Side-chain changes in a minibinder against a RelE/ParE family toxin

The target was a RelE/ParE family toxin from a type II toxin-antitoxin system of Bacillota.

Target sequence: MDYKVIFTENALEDMDSIVEYLLFHLRNKQAANHFIDSVENGKFVLSNSAESFQLCLNPRLRSKGYRRLNLDKTKYFLLYRTENSIVFIDGIYHQLQDYENKIK

Starting binder sequence: SPEADEELFKNVNEAADEADAVSDDPVVKHHVKWFKKVLGRAPPEDYGWIFRLYSKYILEAAIDSGNTEQAAYVKAILDAMIAQIDRLEAAQ

Here is the predicted structure of the unmutated complex.
């Protein structure tokens, strides 16, 4: 079954911030290109298999239906939830980031 | 040359503006906005590369909007500018 994948405004801002960081602070075009390609791959994966990934371990996020998808060969993950046949990508975070306090 | 760099900067901004004008999709408009922000901080040798990158996202957003007529207009605009960039790079 196919899911429609929607980036929330916050997730679009997270993508922009990460791209800006990789391009201008790290000056690493290759990392920026790879990050962007991995986000598109993640979008494709979620459009086909969004409910196949485990719920977050944090109880508050778990109770709200949040899941994580690691972006292959990056240190980032997508934080998302499903409603009916729609995936909402609510944020994009570094694996070491304290992301749980940024939700809600 | 500085004159060629200024012309390319102007042309890629105009192409992005045209794509923005033919689409009412908010994700298209978001990517155009961020393209312009990134372009304004970039050195001239990166203008073509940055346009190609954001064209991918702008076109994907236009297609995802479901408005195939608007997506076709967006594609035509972006492809024409990419063809110009290709010609400039081949001349080097």
């Amino acid at each position: 079954m196919d899911y429609k994948v929607i980036f929330t405004e916050n997730a679009l801002e997270d993508m922009d911030s990460i791209v800006e960081y990789l391009l201008f602070h790290l000056r690493n075009k290759q990392a920026a290109n790879h990050f962007i390609d991995s986000v598109e791959n993640g979008k494709f994966v979620l459009s086909n298999s969004a409910e196949s990934f485990q719920l977050c371990l944090n109880p508050r996020l778990r109770s709200k239906g949040y899941r994580r998808l690691n972006l292959d060969k990056t240190k980032y993950f997508l934080l998302y939830r499903t409603e009916n046949s729609i995936v909402f990508i609510d944020g994009i975070y570094h694996q070491l980031q304290d992301y749980e306090n940024k939700i809600k | 040359s500085p004159e060629a760099d200024e012309e390319l900067f102007k042309n890629v901004n105009e192409a992005a503006d045209e794509a923005d004008a033919v689409s009412d999709d908010p994700v298209v408009k978001h990517h155009v906005k961020w393209f312009k922000k990134v372009l304004g901080r970039a050195p001239p040798e990166d203008y073509g590369w940055i346009f190609r990158l954001y064209s991918k996202y702008i076109l994907e957003a236009a297609i995802d909007s479901g408005n195939t007529e608007q997506a076709a207009y967006v594609k035509a605009i972006l492809d024409a500018m990419i063809a110009q960039i290709d010609r400039l790079e081949a001349a080097q």

All structures and binding outcomes described here were computed, not measured.

In the first step, Trp34Gln made the starting design a far stronger predicted binder. In the binder's second helix, tryptophan had packed against and hydrogen-bonded to target Asp16. Glutamine kept the packing and bonded to target Glu20 instead, while binder Arg41 stopped packing against Glu20. A slimmer polar side chain probably suited this acidic patch, and the variant became the running best.

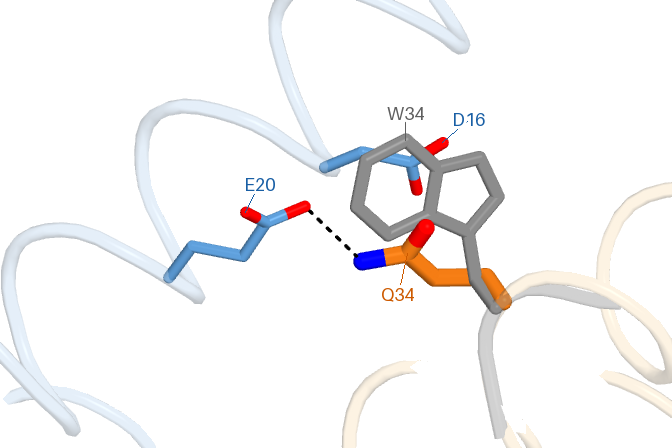
Trp34Gln beside target Asp16 and Glu20, with the old side chain gray, the new one orange and target residues blue. Only one of the repeated predictions is pictured each time, with dashes for its possible hydrogen bonds; the discussion ignores those that don't recur across predictions.

Engineered into the running best, Gln34Thr loosened predicted binding. Threonine lay against target Asp16 and hydrogen-bonded to it, but the bond to target Glu20 was gone. Its branched shape may have fitted less well, and glutamine stayed.

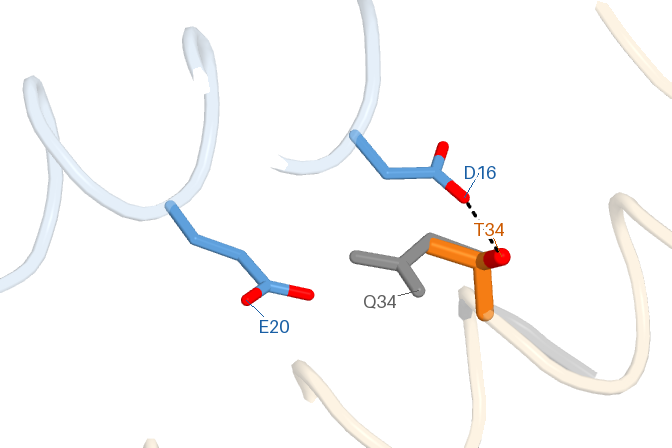
Gln34Thr beside target Asp16 and Glu20.

His30Lys left the binder's modelled hold looser than that of the running best. Histidine, in the second helix, had rested against target Leu12 and Asp16 and hydrogen-bonded to the latter. Lysine kept the Leu12 contact and formed salt bridges with target Glu13 and Asp16, but these apparently could not replace the fit of the ring.

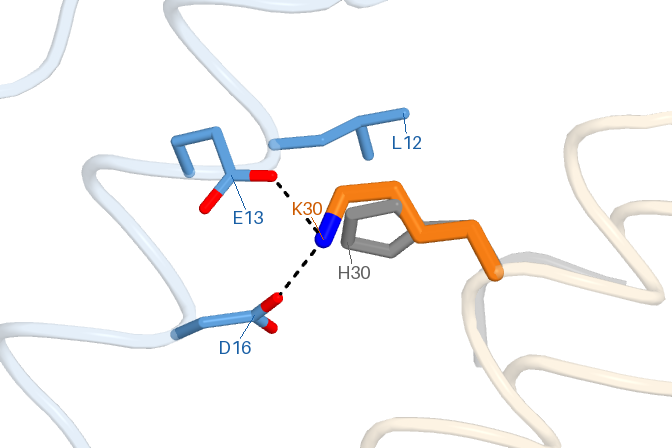
His30Lys beside target Leu12, Glu13 and Asp16.

As a variant of the running best, His30Pro was a far weaker predicted binder. It could not be placed reliably on the target, so its contacts were unknown. Proline removed the ring that had met target Leu12 and Asp16 and, lacking a backbone amide hydrogen, may also have disturbed the helix. His30 was retained.

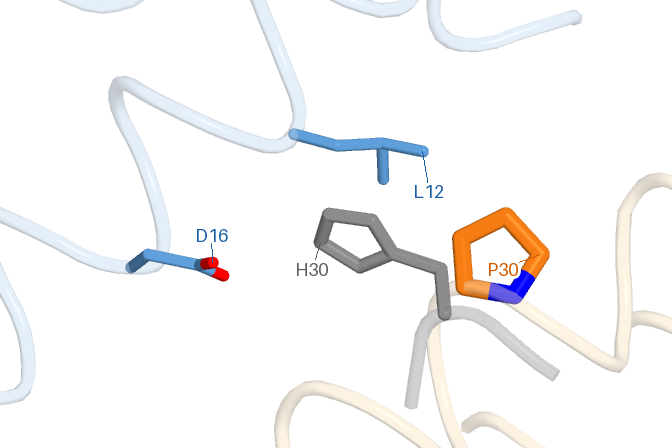
His30Pro beside target Leu12 and Asp16.

Introduced into the running best, Tyr54Ile roughly preserved predicted binding. This third-helix tyrosine had only grazed target Val19, and isoleucine made no consistent contact. Elsewhere, binder Lys56 gained a hydrogen bond to target Asn33 and binder Glu60 packed against target Glu40, without evident benefit. The change was not kept.

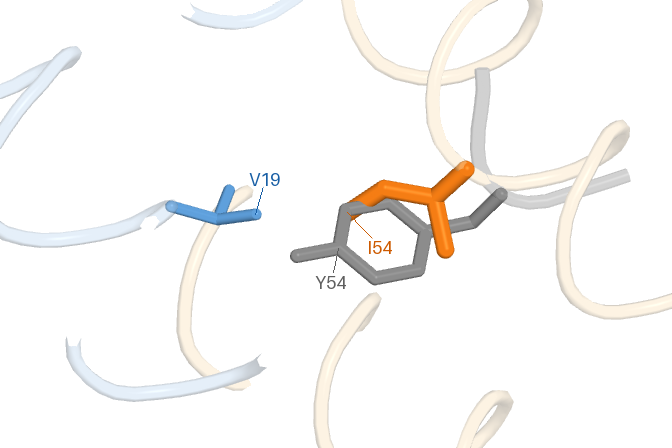
Tyr54Ile beside target Val19.

Val38Leu left the computed grip looser than that of the running best. Valine, in the second helix, had packed against target Phe24, and leucine touched target Glu20 as well. The extra hydrocarbon may have crowded a carboxylate better served by polar partners, so valine remained.

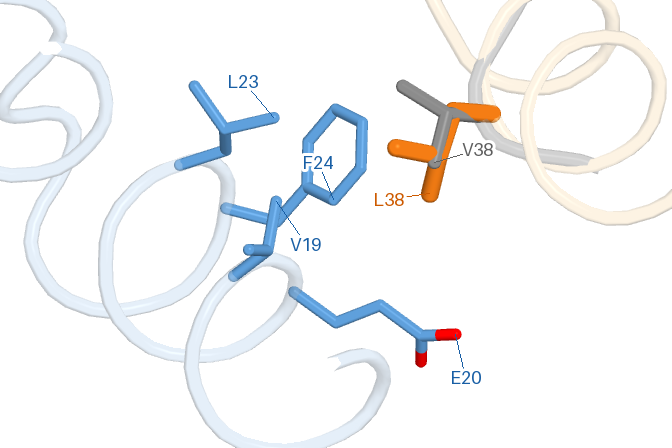
Val38Leu beside target Val19, Glu20, Leu23 and Phe24.

The Gln34Met variant was a weaker predicted binder than the running best. Methionine lay against target Asp16 and Glu20 but could not donate glutamine's hydrogen bond, and binder Arg41 lost its salt bridge to Glu20. Similar length without the polar end seemed a poor substitute.

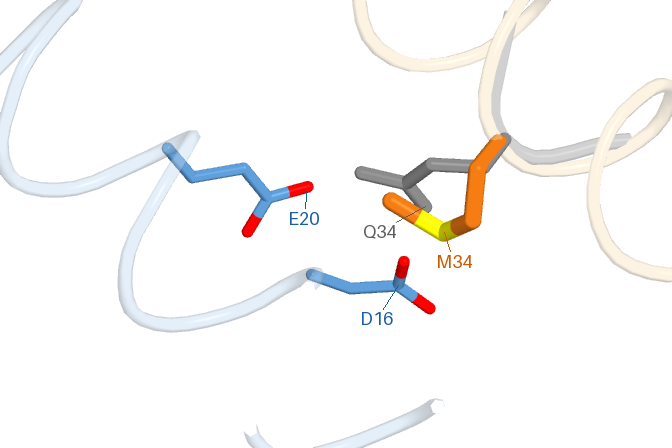
Gln34Met beside target Asp16 and Glu20.

Built into the running best, Lys37Ala left predicted binding about the same. The second-helix lysine had packed against target Glu20 and formed a salt bridge with it, whereas alanine had no lasting contact. That bridge appeared dispensable, perhaps because binder Gln34 and Arg41 also engaged Glu20. Lys37 stayed in place.

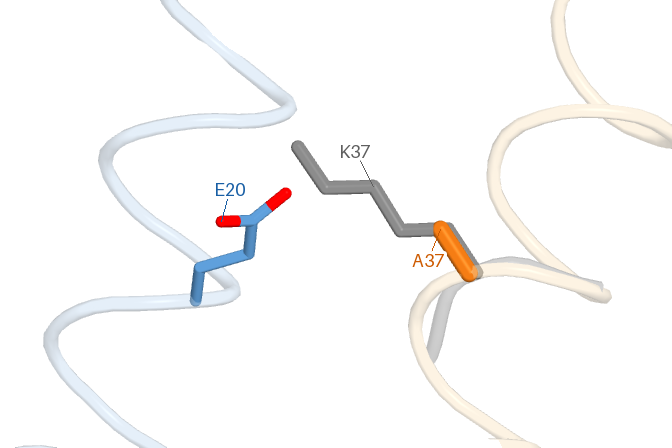
Lys37Ala beside target Glu20.

Gln34Asn left the modelled hold looser than that of the running best. Asparagine carried the same amide on a chain one carbon shorter, and it hydrogen-bonded to target Asp16 instead of Glu20, as threonine had. The amide was presumably less well placed at this length.

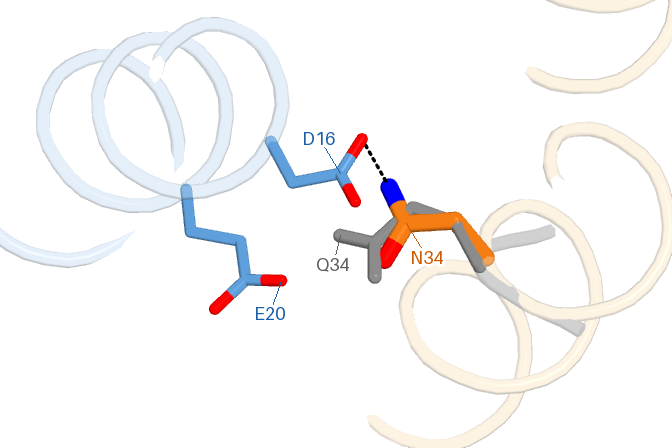
Gln34Asn beside target Asp16 and Glu20.

As a variant of the running best, Arg41Val was expected to bind more weakly. Valine maintained this second-helix position's contact with target Phe24 but gave up the salt bridge to target Glu20. The lost charge pair probably outweighed a new hydrogen bond from binder Lys56 to target Asn33, and arginine was kept.

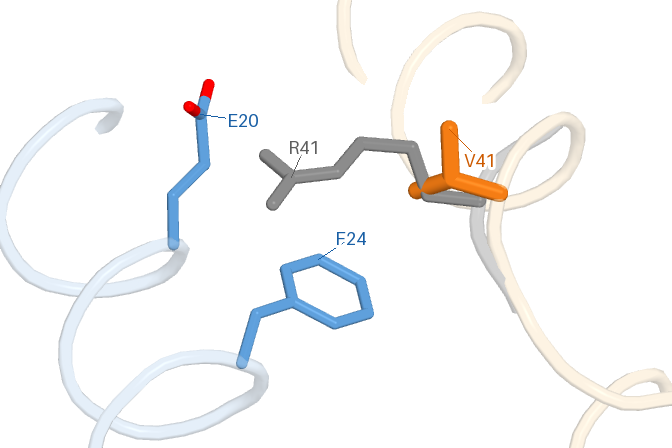
Arg41Val beside target Glu20 and Phe24.

Engineered into the running best, Trp49Phe greatly tightened predicted binding. In the third helix, tryptophan had touched target Leu23 and Lys29, while phenylalanine touched Lys29 and Asn33. Binder Ile50, Leu53 and Tyr54 gained packing against target Leu23, Ala32 and Val19, respectively, suggesting that the smaller ring let the helix settle against this hydrophobic surface. Phe49 joined Gln34 in the running best.

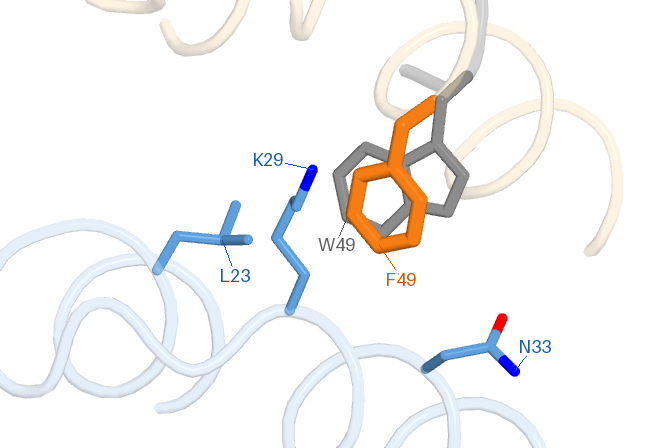
Trp49Phe beside target Leu23, Lys29 and Asn33.

Gln34Lys left the computed hold looser than that of the new running best. Lysine still lay against target Asp16, but lost the hydrogen bond to target Glu20 and formed no salt bridge with either. Merely placing a positive charge near these acids was apparently not enough.

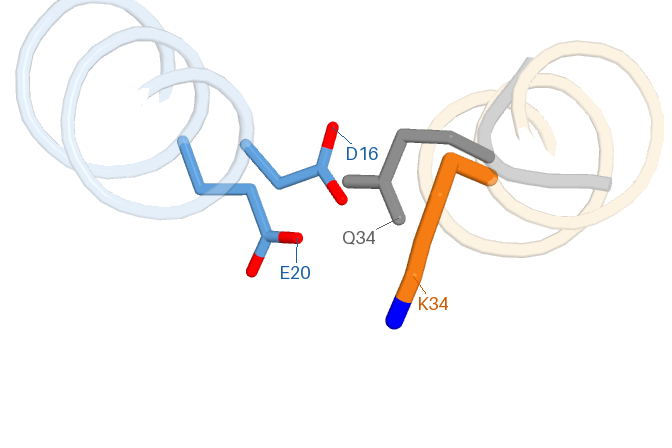
Gln34Lys beside target Asp16 and Glu20.

The His31Phe variant was predicted to bind about as well as the running best. Histidine, in the second helix, had only brushed target Leu12 and Met15, and phenylalanine packed against both. The contacts did not explain why the added hydrophobic packing brought no gain, and His31 remained.

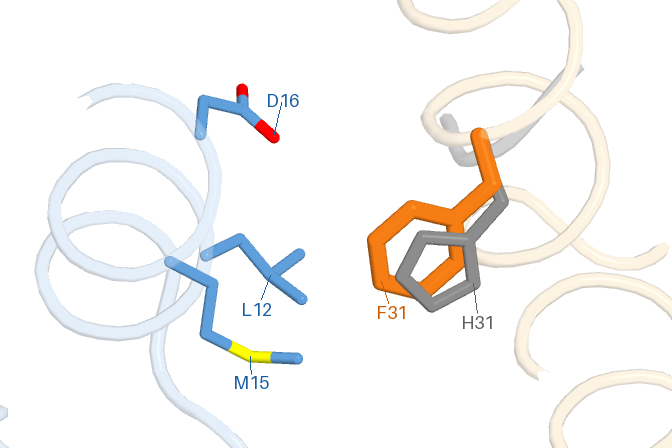
His31Phe beside target Leu12, Met15 and Asp16.

Placed in the running best, Gln34Ser roughly preserved predicted binding. Serine hydrogen-bonded to target Asp16 instead of Glu20, while binder Lys37 gained packing against Glu20. Glutamine's bond therefore seemed not to be essential, although the contacts left unclear why serine was tolerated when threonine and asparagine, tried before Trp49Phe, were not. Gln34 was carried forward.

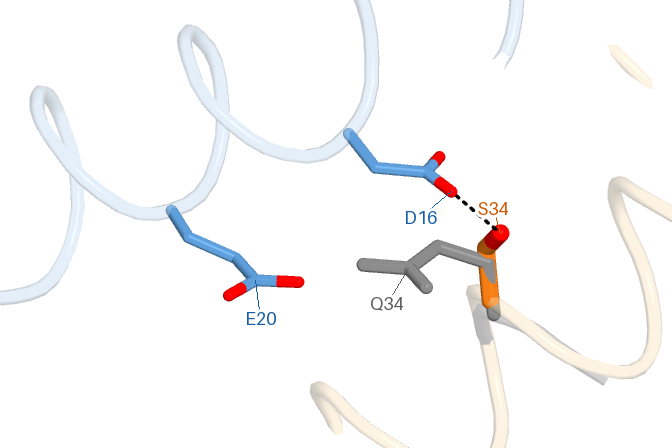
Gln34Ser beside target Asp16 and Glu20.

Lys37His left the modelled hold of the running best much as it was. A hydrogen bond replaced the salt bridge to target Glu20. Like the alanine variant, this suggested that position 37 contributed little, and the change was not adopted.

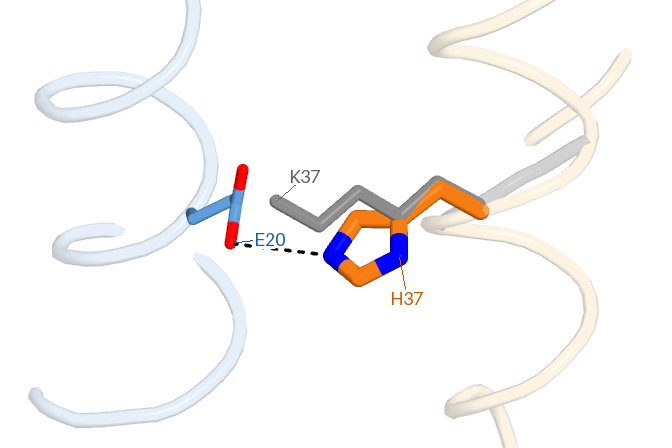
Lys37His beside target Glu20.

As a variant of the running best, Val38Ala was a weaker predicted binder. Alanine still touched target Phe24, but binder Gln34 and Lys37 lost their polar bonds to target Glu20, and binder Tyr54 lost its packing against target Val19. New packing of binder Arg41 and Leu53 against target Glu20 and Leu23, respectively, did not compensate. With both larger and smaller replacements disfavored, valine probably set a suitable spacing.

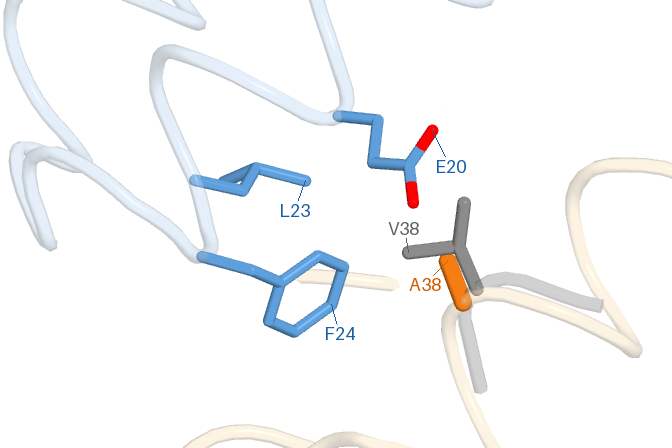
Val38Ala beside target Glu20, Leu23 and Phe24.

Engineered into the running best, Tyr57Pro tightened predicted binding. The third-helix tyrosine had packed against target Met15 and Ile36, whereas proline only skimmed target Ile36 and Glu40. These contacts did not account for the gain, particularly as proline usually strains a helix. This step gave the new running best.

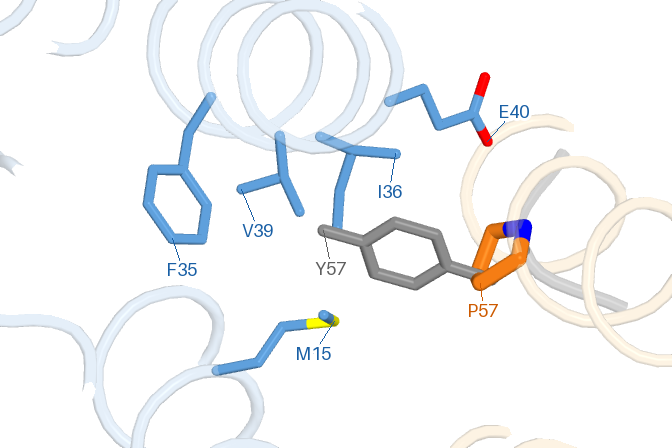
Tyr57Pro beside target Met15, Phe35, Ile36, Val39 and Glu40.

Ile50Phe left the computed grip of the running best about unchanged. Phenylalanine kept this third-helix position's contact with target Leu23 and also reached target Phe24. Binder Leu53 gained packing against Leu23, while binder Glu60 lost packing against target Lys43. The shifts may have offset one another, and Ile50 stayed.

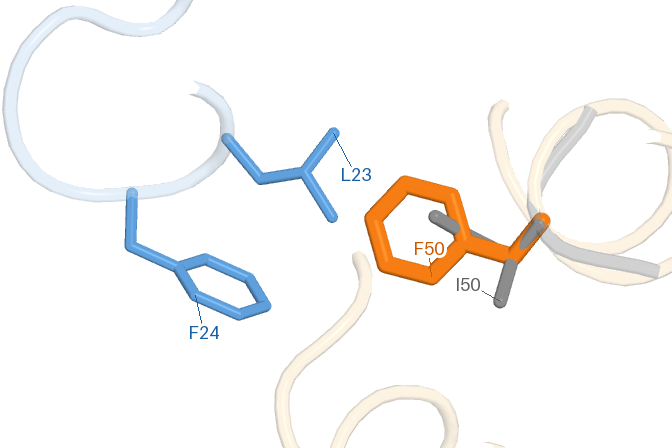
Ile50Phe beside target Leu23 and Phe24.

The best design overall carried Trp34Gln + Trp49Phe + Tyr57Pro. It had a confidently modelled interface and was predicted to bind far better than the start.

Final binder sequence: SPEADEELFKNVNEAADEADAVSDDPVVKHHVKQFKKVLGRAPPEDYGFIFRLYSKPILEAAIDSGNTEQAAYVKAILDAMIAQIDRLEAAQ

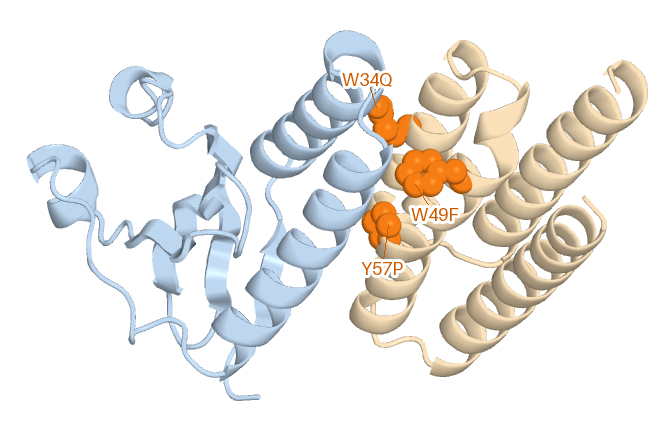
The final complex, with the target pale blue, the binder pale orange and side chains that differ from the start as orange spheres.

On the binder's second helix, the predictions favored His30 against target Leu12 and Asp16, a neutral polar glutamine or serine at position 34 by target Asp16 and Glu20, a medium-sized Val38 against target Phe24, and a positive Arg41 paired with Glu20. On the third, they favored phenylalanine at 49, with hydrophobic residues at 50 and 53 covering target Leu23, Ala32 and Ile36, and, for unclear reasons, proline at 57. Binder Asp46 and Lys56 formed salt bridges with target Lys29 and Asp37, respectively, and binder Glu60 and Asp64 with target Lys43, though none of these was varied.

Binder positions 31, 37, 50 and 54 tolerated the changes tried without predicted gain. The predictions argued against bulky tryptophan at 34 or 49, lysine or proline at 30, leucine or alanine at 38, uncharged valine at 41, and threonine, asparagine, methionine or lysine at 34.